Designing a minibinder against the PdxT subunit of bacterial pyridoxal 5'-phosphate synthase

Which protein is the target? It is the PdxT subunit of pyridoxal 5'-phosphate synthase, the glutaminase partner in a bacterial route to vitamin B6: MKAGVLALQGDFREHAAVLADLGAAPIEVRTPEDLVRVECLVIPGGESTTISKLARSAGLVEPIRERALAGMPMLGTCAGMIVMAARIEGLDPPLGLVDITVRRNAYGRQVDSFEADVDVEGVDHPVRAVFIRAPMVDQIGPQVRVLAEHEGHPVVLEQGSLVVASFHPELVGETRLHDYVLRKV

And which binder is the first parent? It is a 67-residue minibinder: QSLAERMEELIAAYERSKGYLSDEEKEEMEEIVAYFEEMLKHEDQWDEDTMDMAALLVYKGRRILGI

This is the structural model for those sequences.
């Protein structure tokens, strides 16, 4: 299975390693030609504004939107959730795919990271989650399902084939969320 | 070369060597982590992308260093 990782900025190498551990063939996506080769796409955590600007300058925004609307499975983690959201408080969303409103850096303590085990609907074992300046989900559209909460806040959400998480499973080699998304291919 | 770029190089070197950094490289990584930890205490002085990058690099560095 050819699994894409948007390799413009952020922790895309860690995501590629997780996909390889699952037996997928990871492909670093930097151009529309790279995107044609993949059956799913992961958007990593990192600097959401930088990822957005680089995706626009590489001509990737519309092709990614087209593939997503055609049913290509996607996973966005942390900054990837922000990039995929329909509404970002105070910013123009680059992809506008998942019908949620997010606020940057609103979940957990801004100085300290933390780890937790998160029970995700459709995953049969808790997912190890690393929270680093995680986005907060404020509003959720009627087609979005909450797959996991932590301390009463949505942290994994799904809209059809599109999955977003406010945390980083990839930083600790956690494979179960990626596996859930790969099963949608 | 920025400190973020240097930190990325040290992390990549650690990964390529499958878990090795020289004493000099470890010391350098410790200094970079300390710099970004100080930056993170002053969240109103930096934009969100800079703070997100700093937090991510601190997490990775501390994990490598075992601190």
């Amino acid at each position: 299975m050819k699994a894409g990782v948007l390799a413009l900025q952020g922790d895309f190498r860690e995501h590629a390693a997780v996909l390889a551990d699952l037996g997928a063939a990871p492909i670093e996506v930097r151009t529309p030609e790279d995107l044609v080769r993949v059956e799913c796409l992961v958007i990593p955590g990192g600097e959401s504004t930088t990822i957005s600007k680089l995706a626009r300058s590489a001509g990737l925004v519309e092709p990614i939107r087209e593939r997503a609307l055609a049913g290509m499975p996607m996973l966005g983690t942390c900054a990837g959730m922000i990039v995929m959201a329909a509404r970002i408080e105070g910013l123009d969303p680059p992809l506008g795919l998942v019908d949620i409103t997010v606020r940057r850096n609103a979940y957990g303590r801004q100085v300290d990271s933390f780890e937790a085990d998160v029970d995700v609907e459709g995953v049969d074992h808790p997912v190890r989650a690393v929270f680093i300046r995680a986005p907060m989900v404020d509003q959720i559209g009627p087609q979005v399902r909450v797959l996991a909460e932590h301390e009463g806040h949505p942290v994994v959400l799904e809209q059809g084939s599109l999955v977003v998480a406010s945390f980083h499973p990839e930083l600790v080699g956690e494979t179960r969320l990626h596996d859930y998304v790969l099963r949608k291919v | 070369q920025s400190l973020a770029e240097r930190m990325e190089e040290l992390i990549a070197a650690y990964e390529r060597s499958k878990g090795y950094l020289s004493d000099e490289e470890k010391e350098e990584m410790e200094e970079i982590v300390a710099y970004f930890e100080e930056m993170l205490k002053h969240e109103d002085q930096w934009d969100e992308d800079t703070m997100d990058m700093a937090a991510l690099l601190v997490y990775k560095g501390r994990r490598i260093l075992g601190i």

Where do the two meet? The binder lays its third helix, with some help from the first, across a mixed surface of the target. One part is charged, with Arg13, Arg104 and Arg133 near the acids Glu14, Glu47 and Glu115. Another is polar, built from Ser48, Thr49 and Thr50. A third is greasy, formed by Val130, Ile132, Leu171 and Val172. Each step below tries one or two changes on the parent, the best design so far. Structures and outcomes alike are computed, not measured, so experiments could disagree.

Should histidine in place of Tyr59 be considered a downgrade from the parent? Yes, a predicted downgrade, and the parent stays. Tyr59, on the binder's third helix, lies against the target's Val130, Ile132 and Leu171 and hydrogen-bonds to Glu115. Histidine still touches the three greasy residues but bonds to Ser113 instead. A likely reason is that its smaller, more polar ring suits this greasy patch less well.

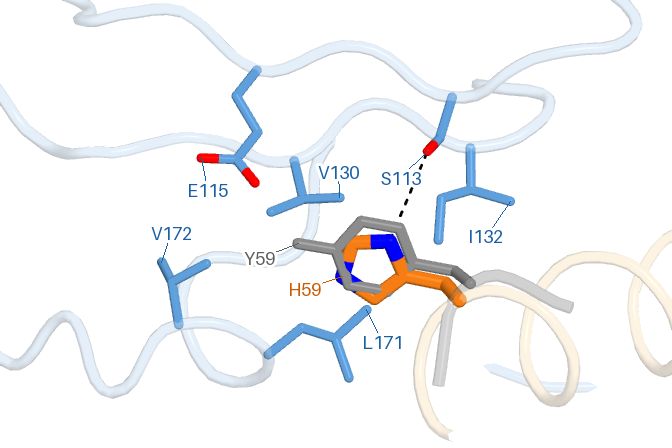
Close-up of histidine (orange) in place of Tyr59 (gray), with the target's Ser113, Glu115, Val130, Ile132, Leu171 and Val172 in blue. Each close-up shows one of several predicted models, with close polar atoms joined by dashes; only those that persist from model to model count as bonds in the text.

Do methionine in place of Leu40 and asparagine in place of Asp49, taken together, tend to improve or spoil binding? They are predicted to spoil it, so the parent is kept. Leu40, on the second helix, only grazes the target's Val111, and methionine makes fuller contact there. Asp49, on the third helix, forms a salt bridge with Arg104 and hydrogen bonds to Ser48, Thr49 and Thr50. Asparagine keeps bonds only to Thr49 and Arg104. The lost negative charge beside Arg104 may be the cause, though the pair was tested as one.

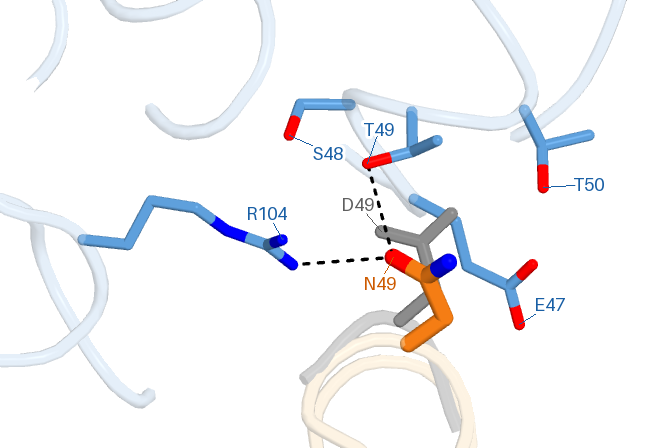
Close-up of asparagine in place of Asp49, with the target's Glu47, Ser48, Thr49, Thr50 and Arg104.

What change in predicted affinity results from glutamine in place of Tyr59 together with lysine in place of Arg63? Predicted affinity falls sharply, and the parent stands. In the parent, Tyr59 covers the greasy patch and Arg63, one turn further along the helix, rests on the target's Val172. The model settles on no reliable placement for either new side chain, so the contacts cannot explain the drop. Glutamine is polar and has no ring, which probably suits the patch poorly, but the share owed to each change is unknown.

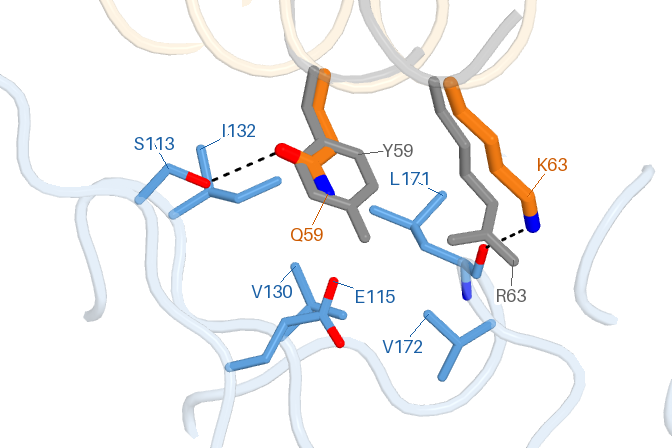
Close-up of glutamine in place of Tyr59 and lysine in place of Arg63, with the target's Ser113, Glu115, Val130, Ile132, Leu171 and Val172.

Does histidine in place of Asp49 weaken binding? Yes, it is predicted to, and the parent is unchanged. This time the position is tested alone. The salt bridge with the target's Arg104 goes, as do all the hydrogen bonds to Ser48, Thr49 and Thr50, leaving only contact with Glu47. Nearby, the binder's Glu48 and Met53 also lose contacts. The simplest inference is that Arg104 favors a negative charge, which histidine cannot supply.

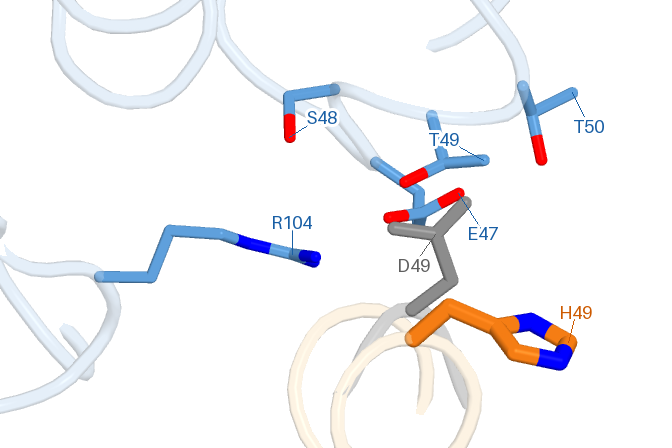
Close-up of histidine in place of Asp49, with the target's Glu47, Ser48, Thr49, Thr50 and Arg104.

How would binding shift if the binder took on tyrosine in place of Met53 and isoleucine in place of Lys60? It would probably strengthen, so this double variant becomes the new parent. Met53, on the third helix, touches only the target's Glu47, while tyrosine spreads over Gln9, Gly10, Gly46 and Glu47. At position 60, lysine's salt bridge with Glu14 is given up and isoleucine keeps the contact with Leu171. Tyrosine's broader surface may account for the gain, but this step cannot separate the two changes.

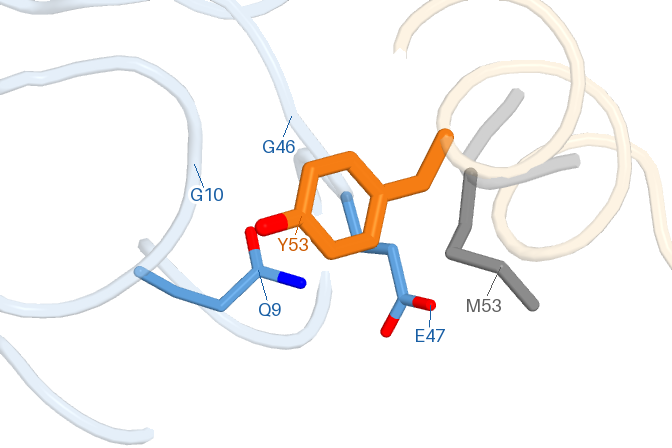
Close-up of tyrosine in place of Met53, with the target's Gln9, Gly10, Gly46 and Glu47.

Should the variant with valine in place of Met51 and methionine in place of Tyr53 be considered a downgrade from the parent? Yes, by prediction, and the parent keeps its place. Valine holds on to Met51's contact with the target's Arg133. Methionine at 53 still touches Gly10, Gly46 and Glu47 but loses Gln9, and the binder's Leu56 drops its contact with His168. The smaller reach of methionine, which has no ring, is a plausible reason, although valine came along with it.

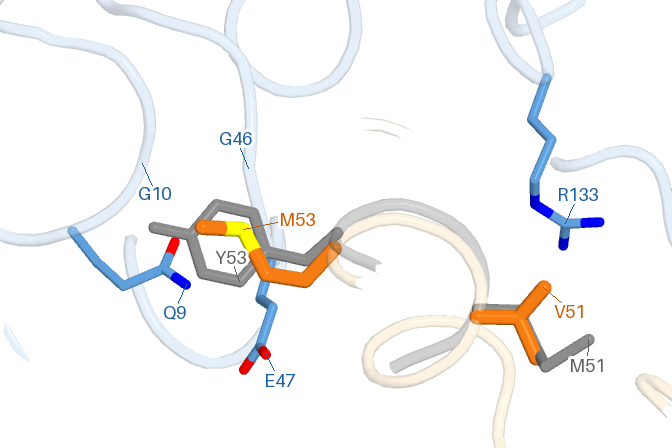
Close-up of methionine in place of Tyr53 and valine in place of Met51, with the target's Gln9, Gly10, Gly46, Glu47 and Arg133.

Do methionine in place of Asp49 and leucine in place of Ile60 tend to improve or spoil binding? They are expected to spoil it badly, so the parent remains. Methionine lies against the target's Glu47 and Arg104 but has neither the salt bridge nor the hydrogen bonds to Ser48 and Thr49. Leucine at 60 keeps Leu171 and adds contact with Glu14. An uncharged, greasy side chain facing Arg104 and polar neighbors is the likelier problem, but leucine's own effect is not isolated.

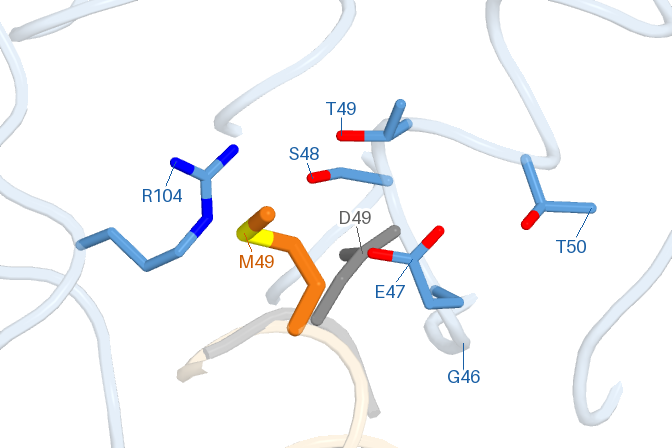
Close-up of methionine in place of Asp49, with the target's Gly46, Glu47, Ser48, Thr49, Thr50 and Arg104.

What happens to predicted affinity with tryptophan in place of Glu8 and tyrosine in place of Ala55? It falls a long way, and the parent is retained. Glu8, on the first helix, has only slight contact with the target's Arg13, while tryptophan reaches Gly10, Asp11 and Glu14. Tyrosine at 55, on the third helix, keeps Arg133 and adds Ile132. More contact, then, does not mean a better prediction. The binder's Asp52 loses its salt bridge with Arg104, which may matter, but the contacts do not settle the size of the fall.

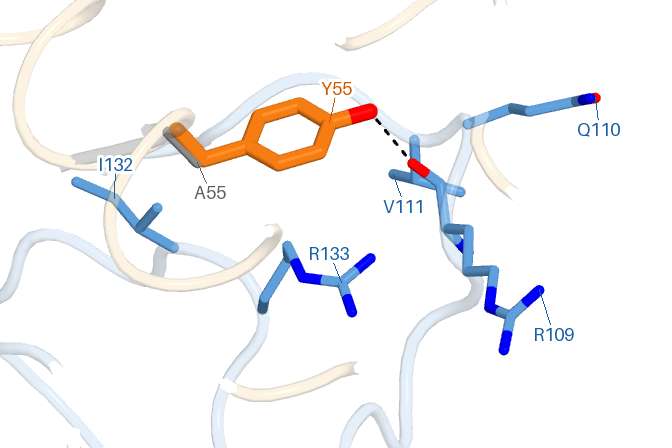
Close-up of tyrosine in place of Ala55, with the target's Arg109, Gln110, Val111, Ile132 and Arg133.

Do leucine in place of Glu8 and glutamine in place of Glu43 weaken binding? Yes, the model expects so, and the parent holds. Leucine finds no lasting contact on the target. Glu43, in a loop, rests on Gln110, and glutamine there hydrogen-bonds to the backbone of Gln110 and to Arg133. Since those bonds look favorable, the contacts explain the result poorly. One possibility is the loss of negative charge near Arg13 and Arg133.

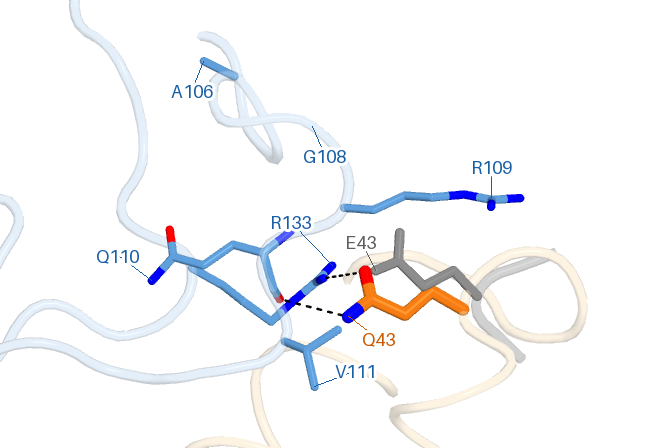
Close-up of glutamine in place of Glu43, with the target's Ala106, Gly108, Arg109, Gln110, Val111 and Arg133.

How would binding shift if the binder took on histidine in place of Glu8 and asparagine in place of Asp49? It would likely weaken by a wide margin, so the parent does not change. Histidine gains a hydrogen bond to the backbone of the target's Gly10. Asparagine keeps the bonds to Ser48 and Thr49 and adds one to Arg104, but the salt bridge is gone. Hydrogen bonds probably do not make up for the missing charge, though the two changes cannot be told apart.

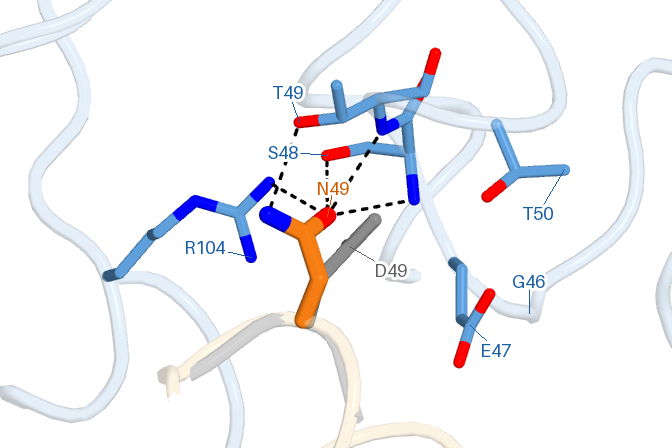
Close-up of asparagine in place of Asp49, with the target's Gly46, Glu47, Ser48, Thr49, Thr50 and Arg104.

Should methionine in place of Ile60 be considered a downgrade from the parent? No, a predicted upgrade, and this variant becomes the parent. Isoleucine, near the end of the third helix, touches only the target's Leu171. Methionine keeps that contact and adds Asp11 and Glu14. Because the change is made alone, the gain belongs to it, and the likely reason is that a longer greasy side chain covers more of the surface.

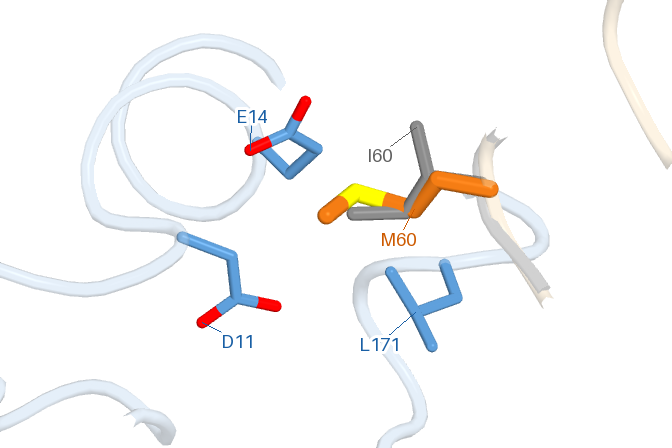
Close-up of methionine in place of Ile60, with the target's Asp11, Glu14 and Leu171.

Does proline in place of Tyr53 tend to improve or spoil binding? It is predicted to spoil it severely, and the parent stays. Of tyrosine's four contacts, proline keeps only Glu47, losing Gln9, Gly10 and Gly46. The neighboring Asp49 also loses hydrogen bonds to the target's Ser48 and Thr49. Proline fits poorly inside a helix, which may be why the damage extends beyond its own position.

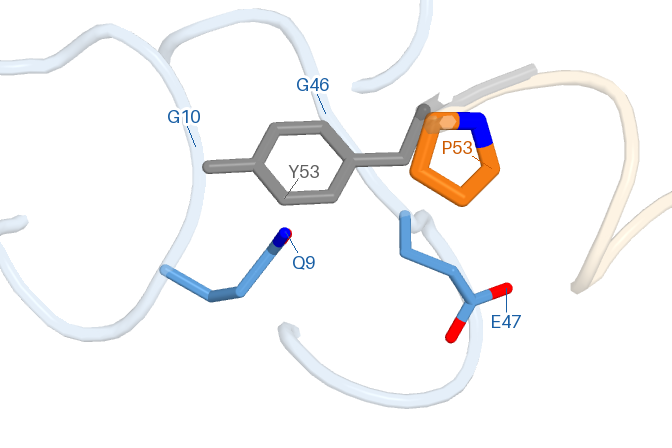
Close-up of proline in place of Tyr53, with the target's Gln9, Gly10, Gly46 and Glu47.

What change in predicted affinity results from threonine in place of Glu48 with tryptophan in place of Tyr59? Predicted affinity holds about steady, so the parent is not replaced. Threonine still touches the target's Arg104 but loses the salt bridge with Arg133. Tryptophan gives up the hydrogen bond to Glu115, keeps Val130, Ile132 and Leu171, and adds Val172. A large, greasy ring plausibly suits this patch and may offset losses elsewhere, but the pair hides each change's own effect.

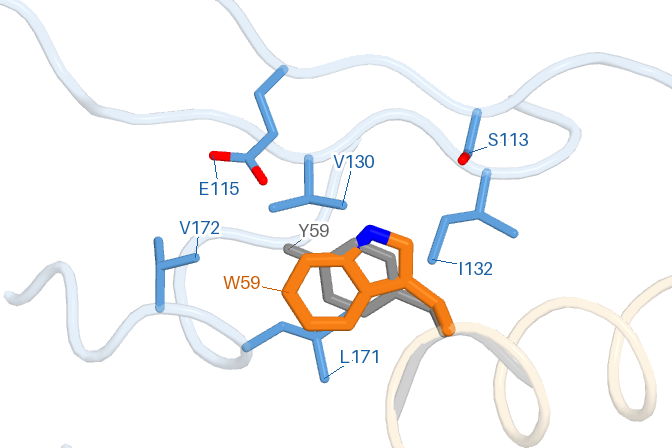
Close-up of tryptophan in place of Tyr59, with the target's Ser113, Glu115, Val130, Ile132, Leu171 and Val172.

Do histidine in place of Tyr53 and isoleucine in place of Arg63 weaken binding? Yes, and by a large predicted amount, so the parent stands. Histidine hydrogen-bonds to the target's Gln9 and Glu47 and still touches Gly46, but loses Gly10. Arg63 hydrogen-bonds to the backbone of Leu171 and lies on Val172, while isoleucine holds no steady contact at all. Losing arginine's polar, charged end may be costly, yet the two changes share the blame.

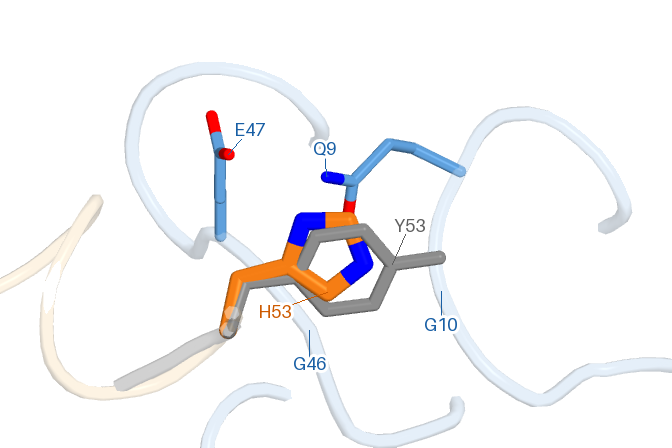
Close-up of histidine in place of Tyr53, with the target's Gln9, Gly10, Gly46 and Glu47.

How would binding shift if the binder took on aspartate in place of Glu8 and phenylalanine in place of Glu15? It would probably strengthen, and the variant becomes the parent. Both positions are on the first helix. Glu8 has no steady contact in the previous parent, whereas aspartate forms a salt bridge with the target's Arg13. Glu15 sits close to Glu14, a like charge, and phenylalanine instead lies against Arg13 and Glu14. Better matched charges are a reasonable explanation, but the credit cannot be divided.

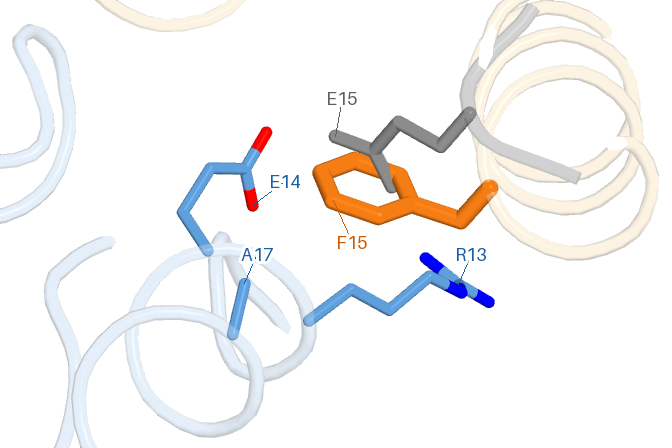
Close-up of phenylalanine in place of Glu15, with the target's Arg13, Glu14 and Ala17.

Which design is the best overall? It is this latest parent, predicted to be far better than the starting design, from which it differs by Asp8, Phe15, Tyr53 and Met60: QSLAERMDELIAAYFRSKGYLSDEEKEEMEEIVAYFEEMLKHEDQWDEDTMDYAALLVYMGRRILGI

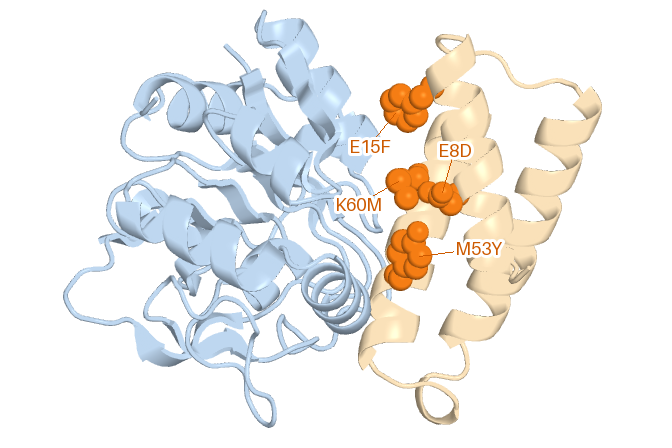
The whole final complex, with the target in pale blue, the binder in pale orange, and the side chains that differ from the start as orange spheres.

What, then, does this target want from a binder? The predictions favor an acid at 49, facing Arg104 and the polar stretch from Ser48 to Thr50. Every replacement there ranks lower, including histidine on its own, and asparagine does so even when it keeps hydrogen bonds. They favor a large aromatic ring at 59 against Val130, Ile132 and Leu171. Tyrosine serves well, tryptophan looks tolerable in company with another change, and histidine alone is worse.

At 53, tyrosine is favored for its reach over Gln9, Gly10, Gly46 and Glu47. Proline is clearly disfavored, while the evidence against methionine and histidine comes from paired changes. At 60, methionine is favored over isoleucine by a direct test. On the first helix, aspartate at 8 to meet Arg13 and phenylalanine at 15 beside Glu14 are favored as a pair.

What is best avoided? The predictions advise against giving up negative charge near the target's arginines, above all at 49, and against putting small or polar groups on the greasy patch at 59. Keeping Arg63 also looks prudent, since both variants that replace it fall far, though each carries a second change. Extra contacts alone are no guide, as the bulky pair at 8 and 55 shows.